# Antibody substitutions against a Porphyromonas T9SS type A sorting domain-containing protein

Target sequence: MSSIIATGEEPSEEERDEPKEFNEILGDTQIRLYPNSVESVLTISIGSLEDKGKYAIFNMHGSLVLQGSLNHGDTKVDMSRLPAGNYAMRLFIGKEQSTWKIIKK

Starting antibody Fv, numbered sequentially along each chain: VH: EVQLVESGGGLVQPGGSLRLSCAASGFSLGDYDIHWVRQAPGKGLEWVASIDEDDGSTSYADSVKGRFTISADTSKNTAYLQMNSLRAEDTAVYYCARGREDENIPISINREFQYWGQGTLVTVSS VL: DIQMTQSPSSLSASVGDRVTITCRASQSIGFDVAWYQQKPGKAPKLLIYSMFFLASGVPSRFSGSRSGTDFTLTISSLQPEDFATYYCQQTRREPGTFGQGTKVEIK

Backbone model:
Amino acid sequence: MSSIIATGEEPSEEERDEPKEFNEILGDTQIRLYPNSVESVLTISIGSLEDKGKYAIFNMHGSLVLQGSLNHGDTKVDMSRLPAGNYAMRLFIGKEQSTWKIIKK
Amino acid sequence: EVQLVESGGGLVQPGGSLRLSCAASGFSLGDYDIHWVRQAPGKGLEWVASIDEDDGSTSYADSVKGRFTISADTSKNTAYLQMNSLRAEDTAVYYCARGREDENIPISINREFQYWGQGTLVTVSS
Amino acid sequence: DIQMTQSPSSLSASVGDRVTITCRASQSIGFDVAWYQQKPGKAPKLLIYSMFFLASGVPSRFSGSRSGTDFTLTISSLQPEDFATYYCQQTRREPGTFGQGTKVEIK
């Protein structure tokens, strides 16, 4: 469960108390995402970035609410203006994608 | 408004060749990757081939590598699947497919197939 | 290639039943799953993408869930128009591979 699976699986209960960050390898790129429950700022930390990288955040109705380019190192995403609730973040690097559940407090 | 129309299916002998067409309307082929997905009678969906609109690179399922060639002609807004050395197990309905619209998602990785043609049947039989 | 193993291969159900269909990925794919419905003689229709989102025009009785590498499509109250074959697809990386399909038949 530790390094590949993003926290925020939605069985109705226990997995929500899992790690404060997510770790994943997407293509050749190592990604850390923290915190997994966001009060204001989400950090996307990338070890190396060879291809063009992008993030997009959607509400649960599928509407885009935030987007931007991924930076080598840290990308800070200001979620402070978003209502509390669940969001889906999609990361795109090269020809791979990764979808993550983000909880905004 | 988005439409994909396959054509060129038919009956062919083993070892034969056939070229399928996928005519696109309501969008430009230069803006989206095109995929071929096939379905043998009574069986499930099998991805076959794709062409990347950015660099023209192609990808193939192992079952068809060396025998099938995907291409696109943007001036005719049409993609093609050239099928050579056909075998009985290539008998299937062949669909072309395109991903969802999302201006914020890179087209080359959009594998959520919202649009499909009606399919064209290829029967390989002696 | 990432394999998607779908079960059951078929099931029989009545209108109003809750129906679940499971798909297991051969490796971690996060939430990158799509679900399709296909009726006889028709092309597949996208139902759910990125596990969370209903495609346009898809009724809310359809939903997806995940536990690790196990993904579930749920139809909360089966309707007559839902008798069809359903496919999962991993969308994490090329090639986007499909499960083998689940045929939902009237009991």

Every structure and binding outcome here is computed rather than measured.

## The light-chain loops and their surroundings

Q: Step 1 combines heavy-chain S108Y+F113L with light-chain G30N+R92K. Only R92 has steady contacts, with target E24 and the Q97 backbone. Does this make the predicted association less stable?

A: No, it becomes more stable, and this design becomes the reference. Light-chain K92 keeps only the E24 salt bridge, while N30 hydrogen-bonds to target E24 and rests against W100. Asparagine may supply contacts that glycine cannot, but the pose shifts and no substitution is isolated.

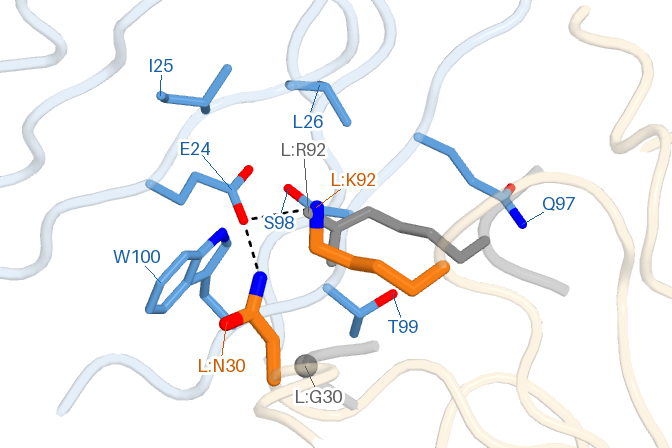
Light-chain G30N+R92K near target E24, Q97 and W100, with old side chains gray, new ones orange and target residues blue. These views use one predicted model apiece and draw its polar contacts as dashes; the text follows the consensus of the predictions, so the two can differ.

Q: Step 2 makes light-chain L54P, at a position without steady target contact. Is it a predicted downgrade?

A: No, essentially a lateral move, so the reference stays. Proline makes no lasting contact either, and light-chain T91 loses its backbone hydrogen bond to target Q97 at little apparent cost.

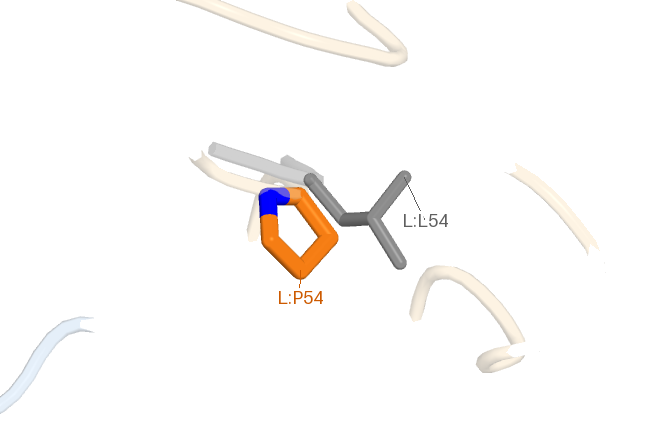
Light-chain L54P, with no target residue close enough to draw.

Q: Step 3, light-chain N30F, replaces the asparagine touching target E24 and W100. Is it harmful or helpful to the modelled complex?

A: Harmful. Phenylalanine touches both residues but cannot hydrogen-bond to E24. The pose shifts, and light-chain F31 loses its backbone pairing with target T99. A small polar side chain probably fits better.

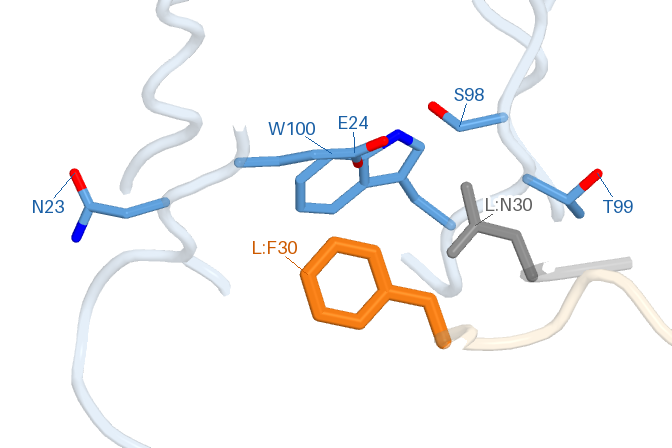
Light-chain N30F beside target E24 and W100.

Q: Step 4 joins heavy-chain I105R+I109L to light-chain N30H+T91S. The isoleucines touch target L64 and F92, the asparagine E24 and W100, and the threonine Q97. Does predicted stability fall?

A: Yes, sharply. Light-chain H30 and S91 retain hydrogen bonds, but the pose shifts, heavy-chain R105 leaves the target and L109 only grazes target F92. Lost hydrophobic packing may contribute.

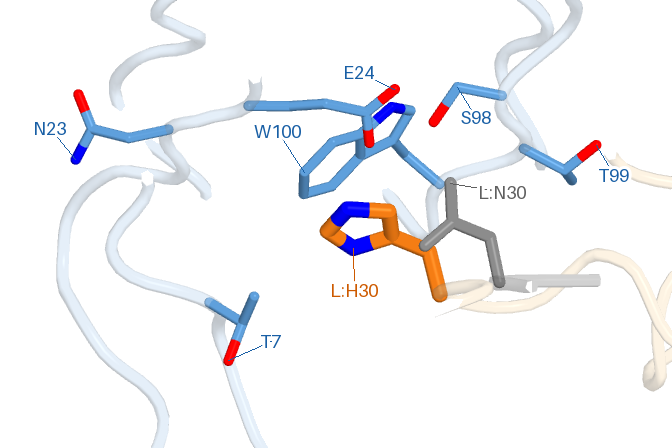
Light-chain N30H beside target E24, S98 and W100.

Q: Step 5 combines heavy-chain D54Q with light-chain F31Y+D32I+K92M. The old residues form salt bridges with target K95 and E24 and line target S98 through K101. Should we expect a downgrade?

A: Yes, a large one. No reliable pose emerges, so contacts cannot explain it, although removing several charged partners of the target is a plausible cause.

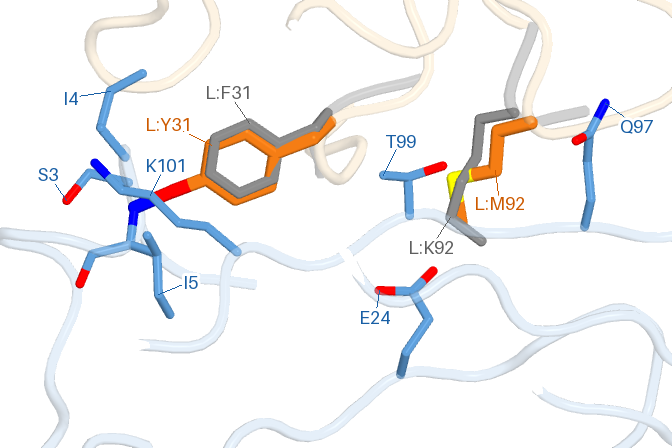
Light-chain F31Y+K92M with target E24, T99 and K101.

## CDR-H3 and the face around target F92

Q: Step 6, heavy-chain P106D, replaces a proline that brushes target K54. Does it harm or help the predicted complex?

A: It helps, and joins the reference. Aspartate makes no steady contact here, though heavy-chain I105 gains packing against target F92. Attraction to the nearby lysine or a change in loop shape could be responsible.

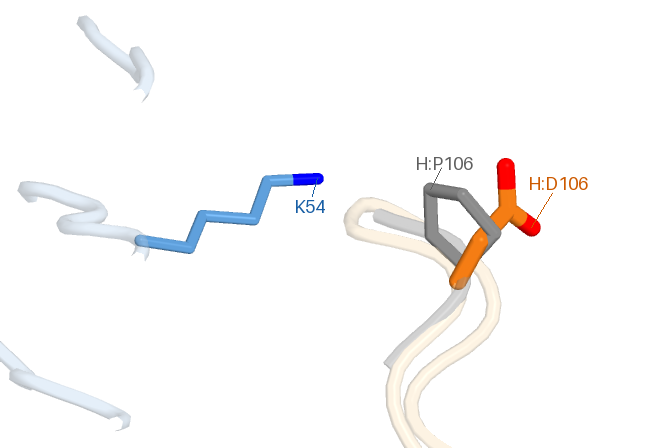
Heavy-chain P106D near target K54.

Q: Step 7 makes heavy-chain N104E+I107Y+E112L and light-chain D32N. The heavy-chain positions touch target L64, K54, F92 and R90, and the light-chain aspartate touches S98 and T99. Is the modelled association less stable?

A: Yes, much less. Heavy-chain Y107 and light-chain N32 add hydrogen bonds, but the pose shifts and target R90 loses its salt bridge to heavy-chain E112 and its hydrogen bond to light-chain S50. Depriving that arginine of partners may outweigh the gains.

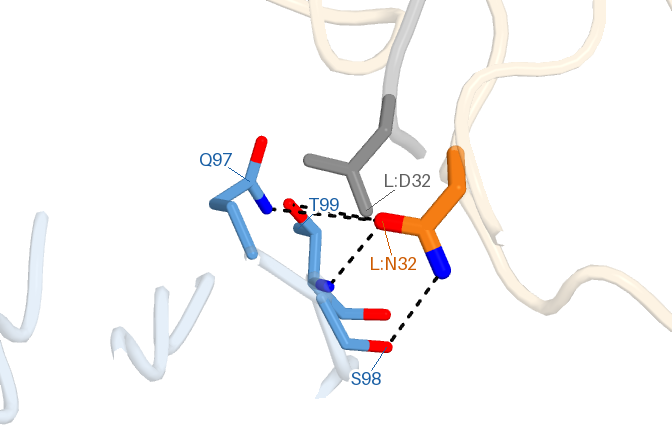
Light-chain D32N beside target Q97, S98 and T99.

Q: Step 8 combines heavy-chain D33L+D102L+I107V with light-chain F52H. The heavy-chain positions meet target K95, K54, F92 and, faintly, F58; the phenylalanine touches target M60, A88, T99 and K101. Is this a predicted downgrade?

A: No, a lateral move, and it is not kept. Light-chain H52 disengages and heavy-chain L33 cannot salt-bridge to target K95, but heavy-chain L102 settles against target F58 and F92, perhaps compensating.

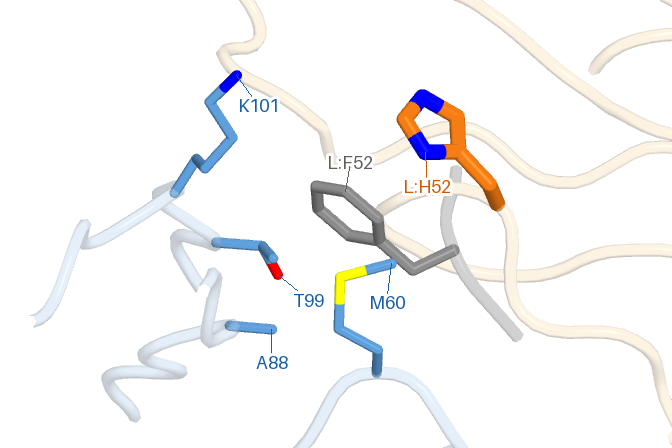
Light-chain F52H with target M60, A88, T99 and K101.

Q: Step 9 makes heavy-chain I109S+N110E. The isoleucine lies against target F92, and the asparagine grazes K95. Is the predicted effect harmful or helpful?

A: Harmful. Serine hydrogen-bonds to target Q97 and glutamate leans on K95, but these apparently fail to replace hydrophobic contact with F92, which also weakens in step 4.

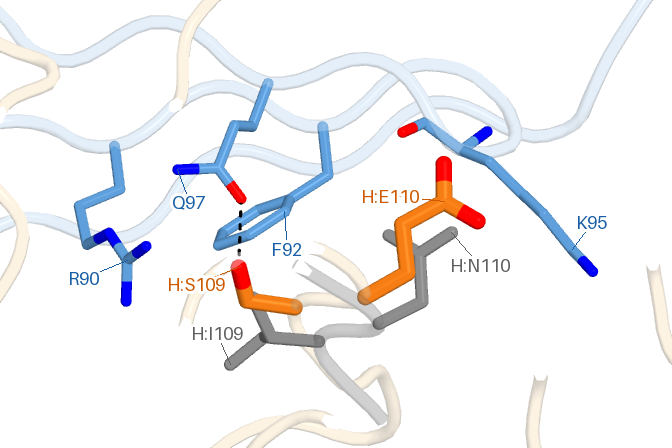
Heavy-chain I109S+N110E near target F92, K95 and Q97.

## The target strand around T99

Q: Step 10 makes light-chain D32R+F53H. The aspartate hydrogen-bonds to target T99, and the phenylalanine covers target F58, G62 and A88. Does the computed association become less stable?

A: Yes, far less, and no dependable pose is found. A long, positive arginine may not fit where aspartate accepts hydrogen bonds, though the histidine could also contribute.

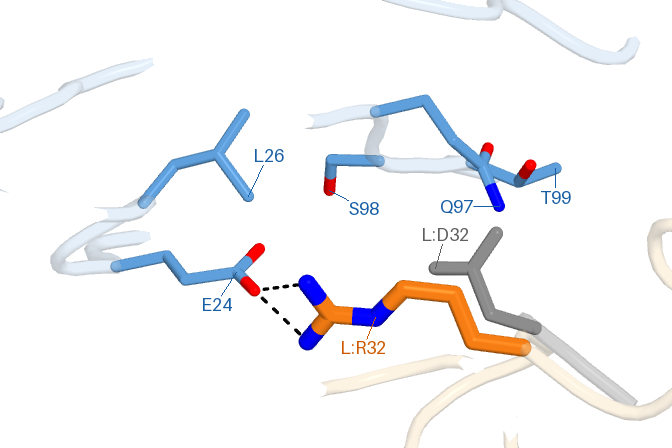
Light-chain D32R with target Q97, S98 and T99.

Q: Step 11 pairs heavy-chain D102R with light-chain N30L. The aspartate skims target F58, while the asparagine hydrogen-bonds to target E24 and S98. Should this count as a predicted downgrade?

A: Yes, a large one. Arginine finds no steady partner, and leucine touches target E24 and W100 without hydrogen-bonding. As in step 3, the pose shifts and lost polar contacts may matter.

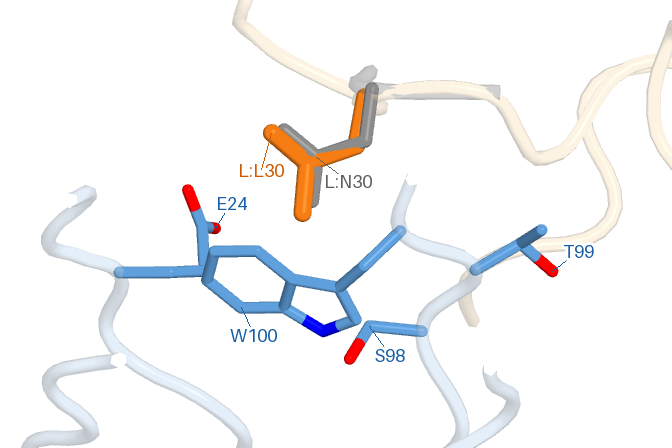
Light-chain N30L beside target E24, S98 and W100.

Q: Step 12, light-chain N30V+D32S, replaces residues that hydrogen-bond to target E24, S98 and T99. Is it harmful or helpful to the modelled complex?

A: Very harmful. Valine offers only packing, and serine keeps only the bond to the T99 backbone. New contacts from light-chain K92 seem unable to make up for the thinner polar network.

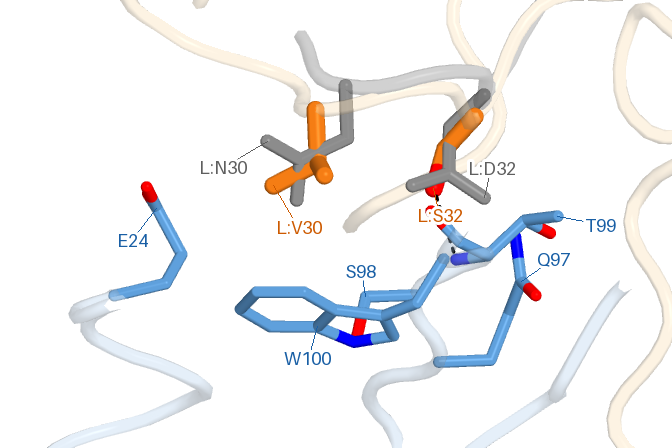
Light-chain N30V+D32S near target E24, S98, T99 and W100.

Q: Step 13 makes light-chain F31D. The phenylalanine pairs backbones with target T99 and lies against T99, W100 and K101. Does predicted stability decrease?

A: Yes, it decreases. Aspartate preserves the pairing and adds a hydrogen bond to the K101 backbone, but loses packing against W100 and K101, which may cost more.

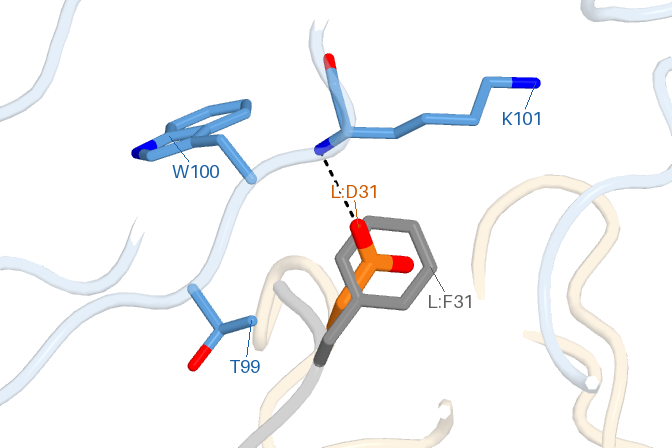
Light-chain F31D beside target T99, W100 and K101.

Q: Step 14, light-chain F31D+F53L, repeats that substitution and also replaces the ring covering target F58, G62 and A88. Is it a predicted downgrade from the reference?

A: No, an upgrade, and both substitutions are kept. In a shifted pose, leucine touches target M60, while aspartate bonds to the K101 backbone and retains the W100 and K101 packing. Heavy-chain D55 and D102 gain salt bridges to target K95 and R90, respectively, although heavy-chain D33 loses its own. Comparison with step 13 shows that F53L helps alongside F31D, perhaps by letting the antibody reseat. Its effect alone is unknown.

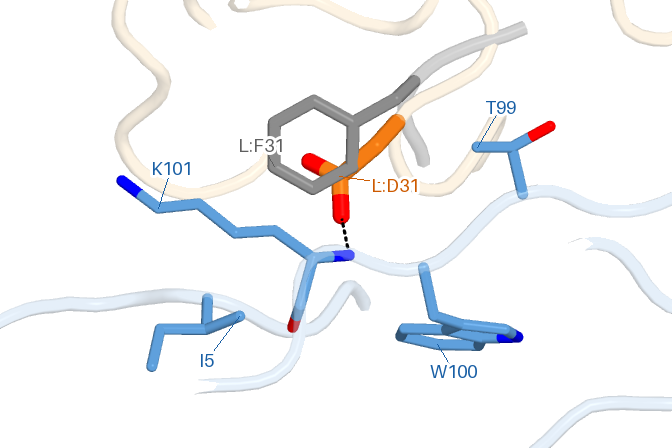
Light-chain F31D with target I5, T99, W100 and K101.

## The loops facing target K95, R90 and M60

Q: Step 15 makes heavy-chain D52L+D55E+N104R+R111Y. Both aspartates salt-bridge to target K95, and the other residues make only glancing contacts. Does this harm or help the predicted complex?

A: It harms it. None of the new residues holds a steady contact. The lost salt bridges are the likeliest reason, and even glutamate, which keeps the charge, fails to keep its bridge here.

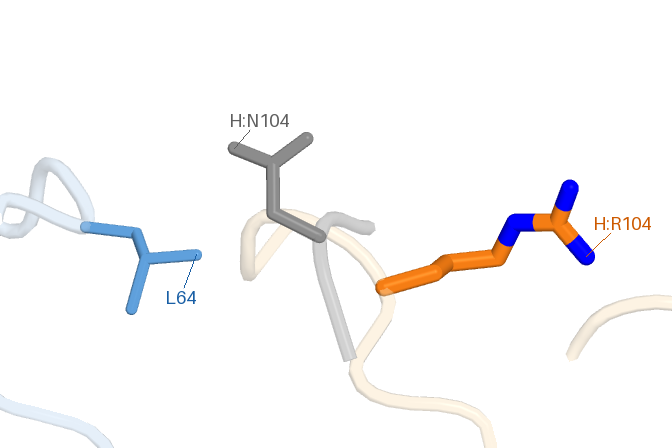
Heavy-chain N104R near target L64.

Q: Step 16 combines heavy-chain S57T+I107L with light-chain S28T+D32R. The serines make little or no contact, the isoleucine touches target F92, and the aspartate hydrogen-bonds to target Q97 and T99. Is the modelled association less stable?

A: Yes, much less, with no trustworthy pose. Suspicion falls on D32R, since the other substitutions are conservative and step 10 ends similarly, but it is not isolated.

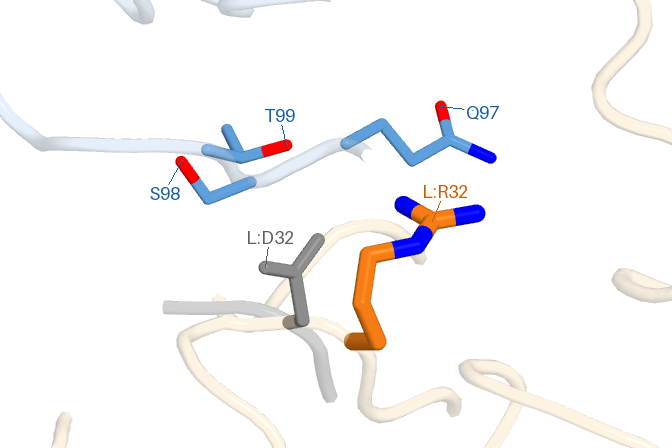
Light-chain D32R beside target Q97, S98 and T99.

Q: Step 17 makes light-chain F52L+L53I. The phenylalanine touches target N86, Y87, A88 and K101, and the leucine touches M60. Should we expect a downgrade?

A: Yes, a downgrade. Light-chain I53 reaches more target residues, but L52 loses target Y87, and heavy-chain D102 loses its salt bridge to target R90. Broader contact apparently does not offset those losses.

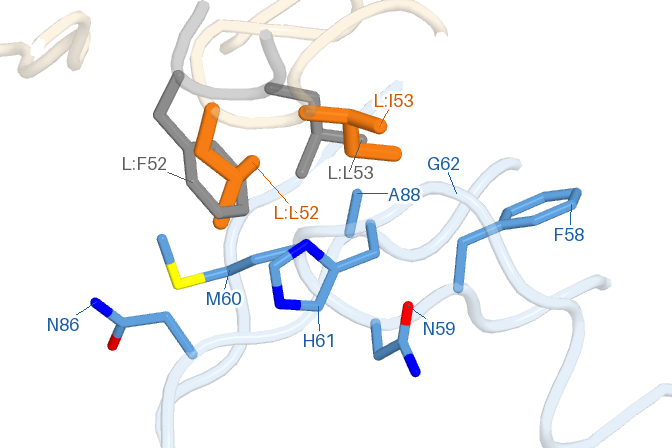
Light-chain F52L+L53I among target F58, M60, N86 and A88.

Q: Step 18 makes heavy-chain D102I+N110D. The old aspartate touches target F58 and salt-bridges to R90, while the asparagine brushes Q97. Is the predicted effect harmful or helpful?

A: Neither; it is roughly neutral, and the reference stands. Isoleucine makes no steady contact, and the new aspartate only grazes target R90. A new hydrogen bond from heavy-chain S57 to target K95 may compensate.

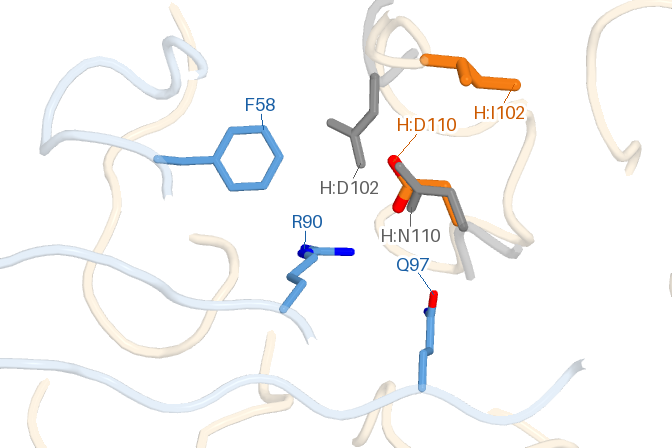
Heavy-chain D102I+N110D near target F58, R90 and Q97.

## The whole interface

The best design comes from step 14 and is predicted to bind far better than the start, with a confidently modelled interface. It carries heavy-chain P106D+S108Y+F113L and light-chain G30N+F31D+F53L+R92K.

Final sequence: VH: EVQLVESGGGLVQPGGSLRLSCAASGFSLGDYDIHWVRQAPGKGLEWVASIDEDDGSTSYADSVKGRFTISADTSKNTAYLQMNSLRAEDTAVYYCARGREDENIDIYINRELQYWGQGTLVTVSS VL: DIQMTQSPSSLSASVGDRVTITCRASQSINDDVAWYQQKPGKAPKLLIYSMFLLASGVPSRFSGSRSGTDFTLTISSLQPEDFATYYCQQTKREPGTFGQGTKVEIK

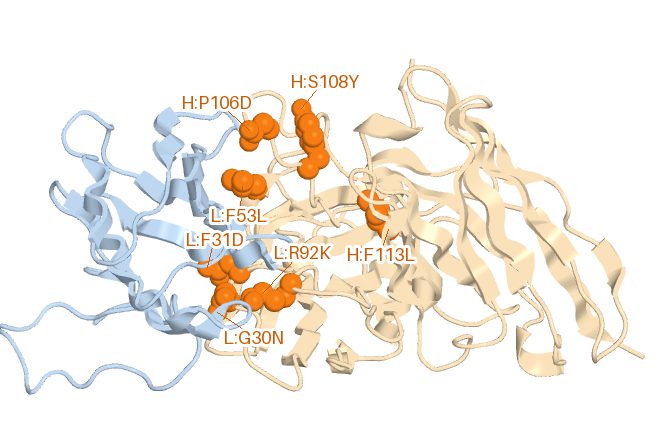
The final complex, with the target pale blue, the binder pale orange and side chains that differ from the start as orange spheres.

Along the target's Q97 to K101 strand and nearby E24, the predictions favor compact hydrogen-bonding residues, light-chain N30 and D32, with light-chain K92 supplying a positive charge. Every variant replacing N30 or D32 fares worse, although only N30F is tested alone. Light-chain D31 is favored together with L53, which sits with the aromatic F52 over target M60 and A88.

On the heavy chain, the predictions favor hydrophobic I105, I107 and I109 around target F92. They also favor acids facing the target's basic residues: heavy-chain D52 and D55 at K95, E112 at R90, and D106, which salt-bridges to K54 in the final model. Heavy-chain D102 appears more replaceable.

The predictions argue against hydrophobic residues at light-chain position 30, arginine at light-chain position 32, polar replacements for the isoleucines around target F92, and stripping target K95 or R90 of several partners at once.